Interviewer: What is the target, and where does the binder sit?

Designer: It is a Bacteroidales protein containing a bacterial bifunctional deaminase-reductase C-terminal domain. A 71-residue minibinder is modelled against a largely hydrophobic patch on its helices, bordered by charged loops. Every structure and outcome here is computed, and none has been confirmed by experiment.

Interviewer: The target sequence is: MAKIQLLAILSMDGCLADMKTEGRWWLRPDCHGISDIYNKATFELSPDYSMTTLIAEHEKQDDNTVYLIEATHQNADFINALLNMRIVDEIIIYTVPFIAGTGFFLFQKKLPISYWKLTEQKSMPGALRHIYRKVDVEDN

The starting binder is: SNVRMKDVAKRLGFTQEEVVNLAEALQDVFVQPHGFDSELDSIVDKIRNAKDLDEALVYMDELQNFLEANQ

The two are predicted to dock like this:
């Protein structure tokens, strides 16, 4: 089965951090592992990608294929659909040290309850990285 | 591909409320680039007003047919 991986850079209170005007100065490309995440991805998802095609491709037996999407204001509805379909396999969260207050919350839509296993917890300069893997549910 | 969202939702144990939430999420994705569509809205309303999960999944299959035809 292919892996669908969600990358999010969030404030302490869970808001998208891409709104800060000096770019991603919270995360440096070469020292926070962002480049490595992108280099390991086979494909980058865009909101134009057919959801039904993606569901079919996710059902593939090839475990080496990685689809990556980074959360932004522009693709939030697409990410909400991916989460509601339960197709996201892994979430990578960088928490950066500010409180947005009235920012854009990533997990703001009605989402079903889902359970995740913490597979990495890493302190980095000025940030924390957590990696969560979806807990598999077997059906008959 | 012959993957059907109704079969995936049934296999994963979706409740009727979760099927409605998925349908509304898929509508939001469609509306962003295409705008409001009355046929899509009608299909989502059928899902909201379904009597049970099985009926909701029948209309979810109709939703998938719409999305594939209007890519």
């Amino acid at each position: 089965m292919a892996k669908i991986q969600l990358l999010a850079i969030l404030s302490m209170d869970g808001c998208l951090a891409d709104m800060k005007t000096e770019g991603r100065w919270w995360l440096r490309p070469d020292c926070h592992g962002i480049s490595d995440i992108y280099n390991k991805a086979t494909f980058e998802l865009s909101p134009d990608y057919s959801m039904t095609t993606l569901i079919a491709e996710h059902e593939k037996q090839d475990d080496n294929t990685v689809y990556l999407i980074e959360a932004t204001h522009q693709n939030a509805d697409f990410i909400n659909a991916l989460l509601n379909m339960r197709i996201v396999d892994e979430i990578i969260i960088y928490t950066v040290p500010f409180i947005a207050g009235t920012g854009f919350f990533l997990f703001q839509k009605k989402l079903p309850i889902s359970y995740w296993k913490l597979t990495e917890q890493k302190s980095m300069p000025g940030a924390l990285r957590h990696i969560y893997r979806k807990v598999d549910v077997e059906d008959n | 591909s012959n993957v059907r969202m109704k079969d995936v939702a049934k296999r994963l144990g979706f409740t009727q409320e979760e099927v409605v939430n998925l349908a509304e999420a898929l509508q939001d994705v469609f509306v962003q680039p295409h705008g409001f569509d009355s046929e899509l809205d009608s299909i989502v309303d059928k899902i909201r007003n379904a009597k049970d999960l099985d009926e909701a999944l029948v209309y979810m299959d109709e939703l998938q047919n719409f999305l594939e035809a209007n890519q």

What happens with F14Y and A25L?

Designer: The binder's loop residue F14 rests on target M85 and R86, while A25, in helix 2, lies against target A81 and N84. The mutant ranks far lower, with no reliable pose. Leucine may be too large for alanine's space, though either change could be responsible.

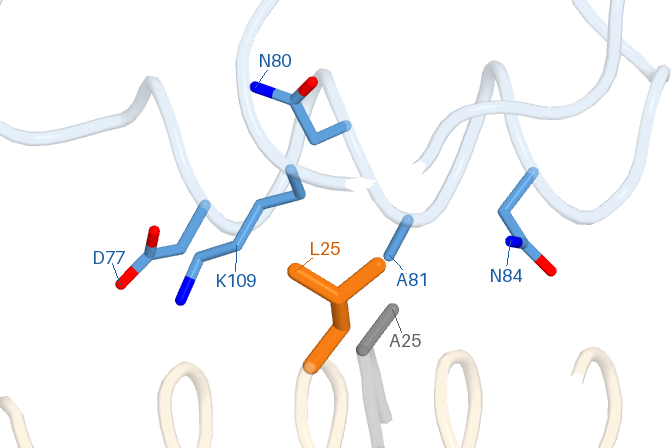
A25L is shown near target A81 and N84, with the old side chain gray, the new one orange and target residues blue. Each close-up shows one of several predicted models, with close polar atoms joined by dashes; the discussion ignores those that don't recur across predictions.

Interviewer: And V8M with A25H?

Designer: V8, in helix 1, touches target M85, and A25 faces A81 and N84. This is a much poorer predicted binder that cannot be placed confidently. Both side chains grow, so crowding is plausible.

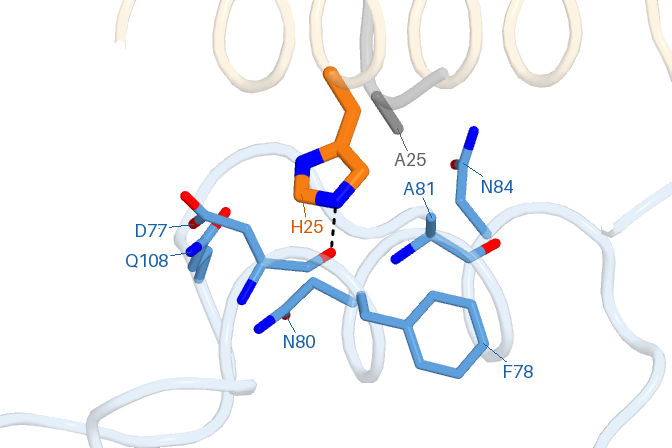
A25H is shown with target N80, A81 and N84.

Interviewer: What about N21D alone?

Designer: N21, in helix 2, only grazes target N84 and K110. The change is computed to be strongly unfavorable, leaving no dependable pose. Such light contacts do not explain the loss.

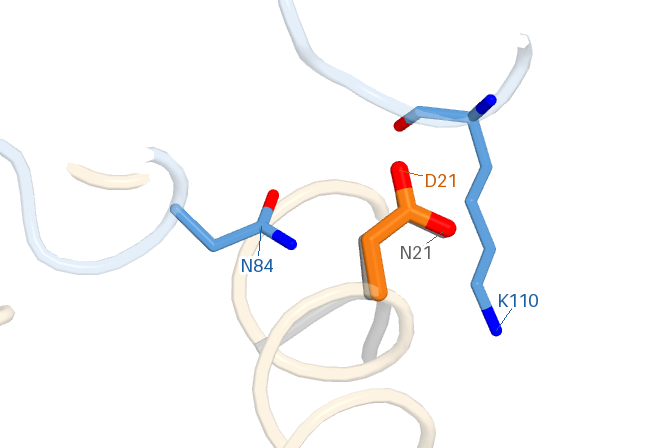
N21D appears beside target N84 and K110.

Interviewer: How does Q32S fare?

Designer: Q32, in helix 2, hydrogen bonds to the backbone of target Q74. Serine is predicted to weaken binding greatly, and the placement becomes uncertain. It is probably too short to reach that backbone.

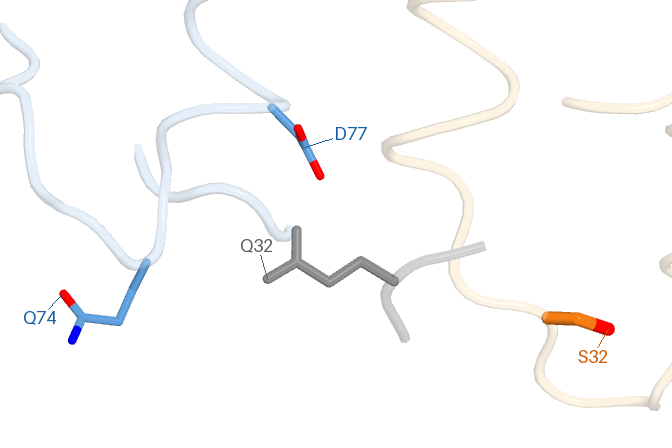
Q32S is laid onto the parent's pose near target Q74 and D77.

Interviewer: Suppose N21D comes with P33K and D41E.

Designer: N21 brushes target N84 and K110, while P33 in helix 2 and D41 in helix 3 have no lasting contact. This mutant ranks higher and becomes the parent. D21 now lies against target K110, K33 grazes target D48, and E41 stays out of contact. Pairing opposite charges may help. Since N21D alone was unfavorable, its effect seems to depend on its companions, whose roles cannot be separated.

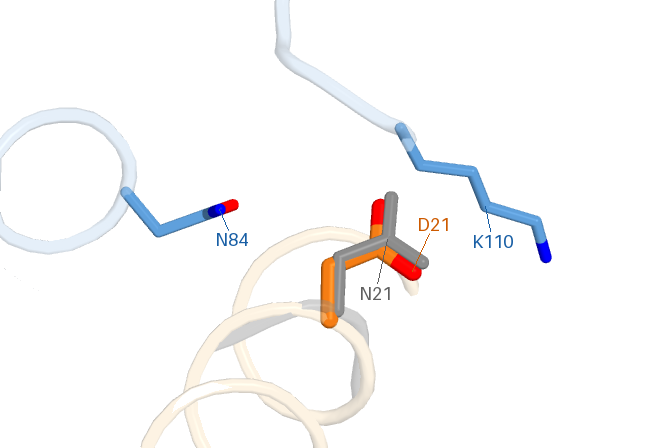
N21D is drawn with target N84 and K110.

Interviewer: What do M5E and A25E do?

Designer: M5, in helix 1, nestles against target I55 and M85, and A25 against A81 and N84. The mutant is far less likely to bind, by the model, and has no trustworthy pose. Either change may bury a charge against nonpolar surface, which is costly.

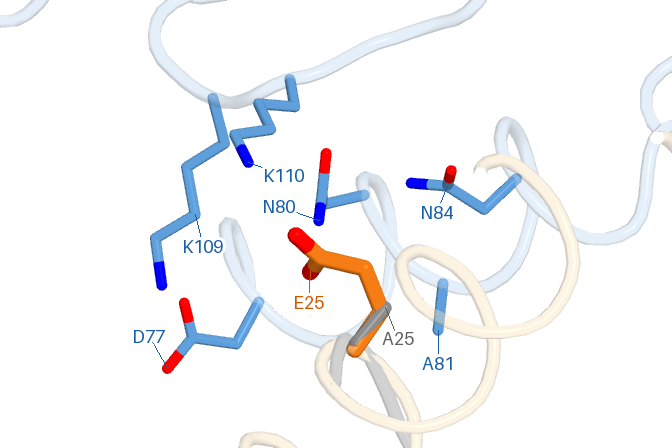
A25E is overlaid on the parent's pose near target D77, A81 and N84.

Interviewer: And F14W, A25Q and E68W together?

Designer: F14 covers target M85 and R86, A25 meets A81 and N84, and E68, in helix 4, touches target T52. The mutant ranks far lower, without a convincing pose. All the changes add bulk, and a larger residue at 25 is again a suspect, though never tested alone.

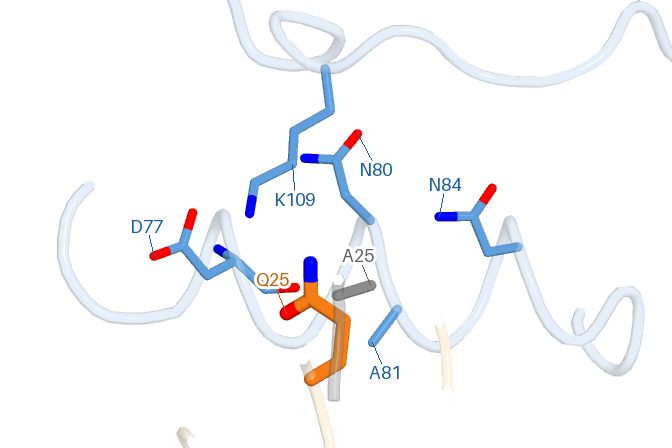
A25Q is shown among target N80, A81 and N84.

Interviewer: What about R11K with L22F?

Designer: R11, in helix 1, forms a salt bridge with target E59, and L22, in helix 2, sits on target N84 and M85. This is a poorer predicted binder. Both new residues keep those partners, so the contacts offer no clear explanation.

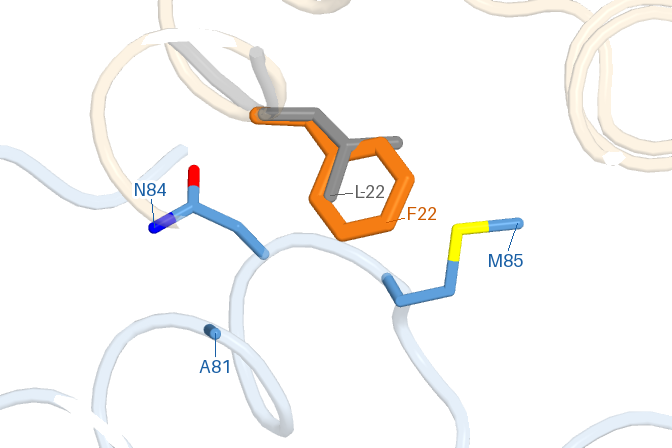
L22F appears with target A81, N84 and M85.

Interviewer: How about M5I?

Designer: M5 lies against target I55 and M85. Isoleucine is predicted to strengthen binding and is carried forward. It touches the same residues, while binder E17 gains a salt bridge with target K110. A less flexible, branched side chain may seat the helix better on this hydrophobic patch.

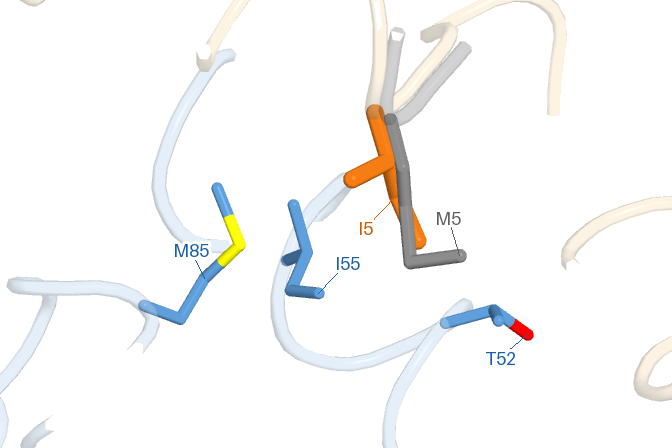
M5I is shown with target T52, I55 and M85.

Interviewer: What follows from R11V and Q64V?

Designer: R11 pairs with target E59, and Q64, in helix 4, skims target T52. The combination is computed to be highly unfavorable. The binder adopts a different pose, with V11 out of steady contact and V64 on target I99. Losing the salt bridge may remove an anchor, although V64 could contribute.

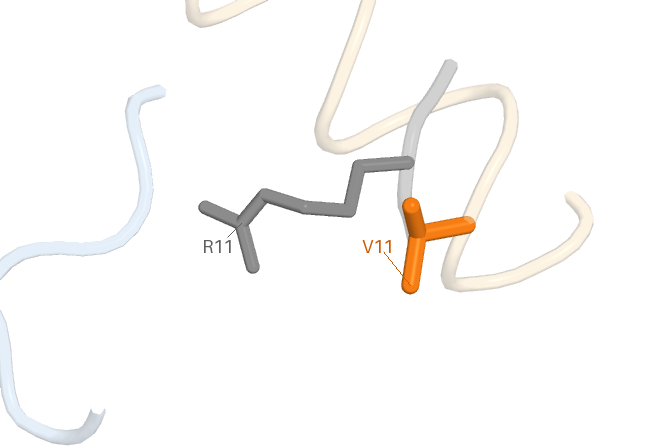
R11V is shown with the old binder laid onto the new pose and no target residue close enough to draw.

Interviewer: And D28E with V29L?

Designer: Both are in helix 2. D28 forms a salt bridge with target K109 while pressing against the like-charged D77, and V29 rests on target D77 and F78. The mutant ranks far lower. E28 keeps the bridge and the nearby like charge but no longer fits against D77, while L29 keeps valine's partners. The longer side chains may spoil a close fit.

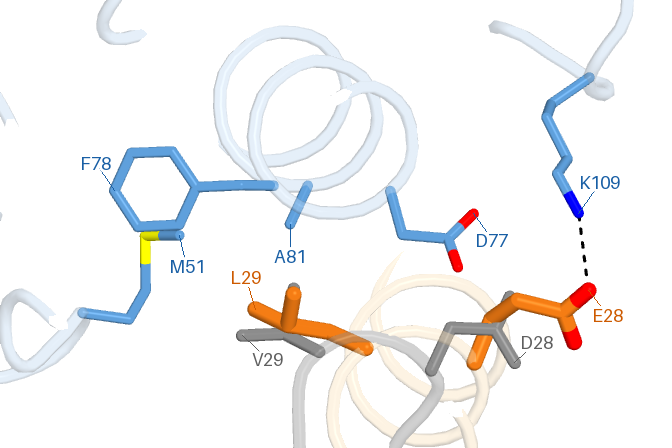
V29L and D28E appear with target D77, F78 and K109.

Interviewer: What if V29L is paired with L67F?

Designer: V29 touches target D77 and F78, and L67, in helix 4, leans on target T52. This is a much poorer predicted binder. L29 retains its neighbors, but F67 loses steady contact and binder D28 lifts off D77, although binder Q64 settles onto T52. Leucine at 29 may displace its neighbor D28.

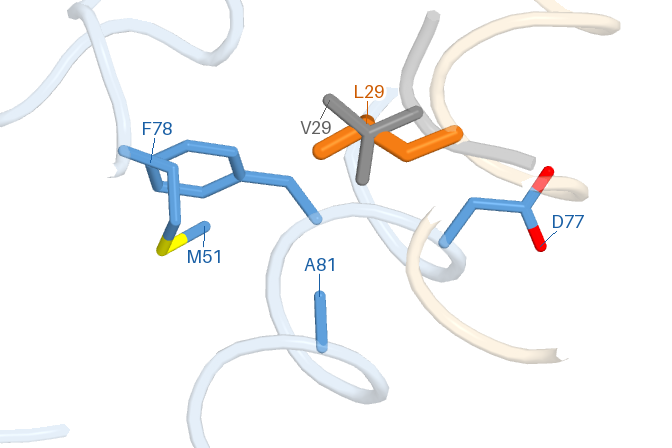
V29L is drawn with target M51, D77, F78 and A81.

Interviewer: How do I5M and N65T fare?

Designer: I5 contacts target I55 and M85, while N65, in helix 4, has no regular partner. The pair is predicted to weaken binding. M5 now touches only I55, and T65 stays free of the target. That agrees with the earlier preference for isoleucine.

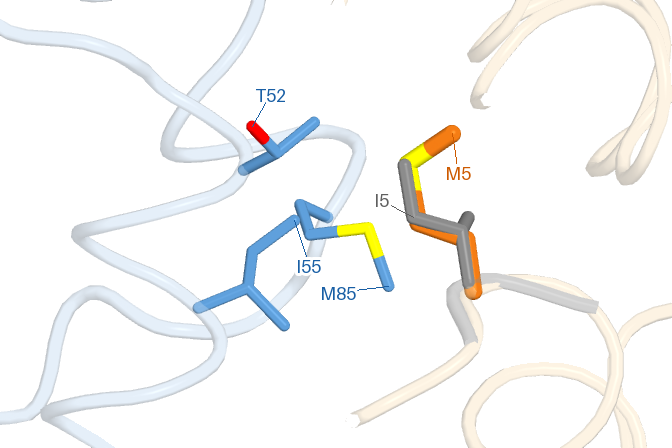
I5M appears beside target T52, I55 and M85.

Interviewer: What about L12K and Q71D?

Designer: L12, in helix 1, hydrogen bonds through its backbone to target R86, and the terminal Q71 has no stable contact. This is a better predicted binder and becomes the parent. K12 keeps that bond and also bonds to the backbone of R86. D71 brushes target S50 and M51, and binder F14 gains target N84. Lysine's added hydrogen bond may help, but neither change is isolated.

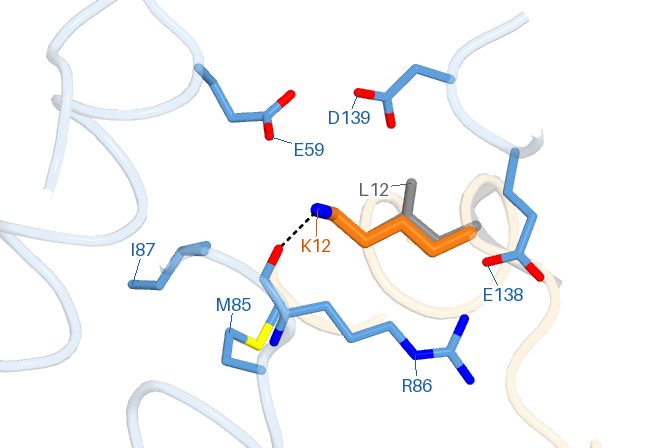
L12K is shown with target M85, R86, E138 and D139.

Interviewer: And I5V, L22V and V29L?

Designer: I5 sits on target I55 and M85, L22 on N84 and M85, and V29 on D77 and F78. The mutant ranks lower. V5 loses I55, V22 keeps its partners, and L29 adds target M51 and A81. Elsewhere in the binder, V8 moves from M85 to I55, D28 eases off D77, and L67 leaves T52, which Q64 now touches and E68 hydrogen bonds to. The interface seems to shift, and the new contacts apparently do not repay those lost.

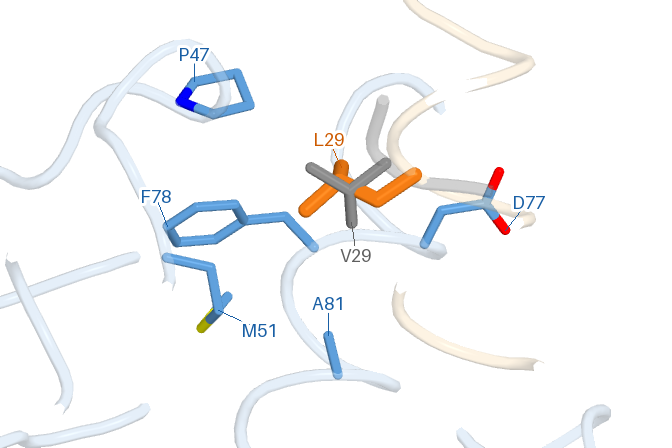
V29L appears among target M51, D77, F78 and A81.

Interviewer: What does E18D do?

Designer: E18, in helix 2, forms a salt bridge with target R86 and touches target P112. The mutant ranks about the same, so the parent stays. D18 keeps the bridge but loses P112, and binder F14 loses N84. The charge pair may matter more than those contacts.

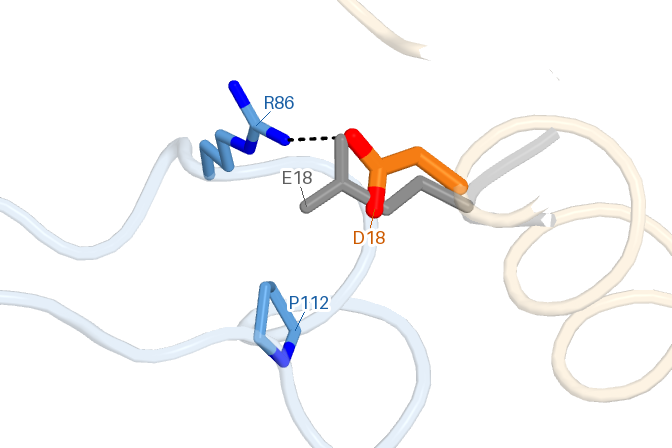
E18D is drawn with target R86 and P112.

Interviewer: Which design comes out best?

Designer: The one carrying M5I, L12K, N21D, P33K, D41E and Q71D. It ranks far higher than the start, and its interface is predicted with confidence. Its sequence is: SNVRIKDVAKRKGFTQEEVVDLAEALQDVFVQKHGFDSELESIVDKIRNAKDLDEALVYMDELQNFLEAND

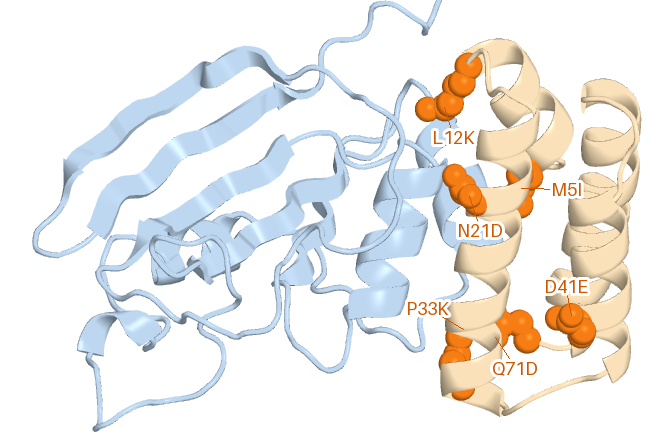
The final complex shows the target in pale blue and the binder in pale orange, with side chains that differ from the start as orange spheres.

Interviewer: So what does this target want from a binder?

Designer: The predictions favor a closely fitted hydrophobic center. Binder I5, V8, F14 and L22 surround target M85, with isoleucine the preferred residue tried at 5. Along helix 2, a small A25 meets target A81, L26 meets M51, and V29 meets F78, while L67 and E68 in helix 4 rest on target T52.

Around that center, they favor complementary charges: binder R11 with target E59 and D139, an acid of either length at 18 with R86, E17 and D21 by K110, and D28 with K109. Long polar side chains, K12, Q32 and K33, reach the target backbone at R86, Q74 and D48 respectively.

They argue against shortening Q32 to serine or introducing N21D alone. Every mutant that enlarges A25 or V29, replaces R11, F14 or L22, or puts a charge at 5 also ranks lower, though those warnings come from combined changes.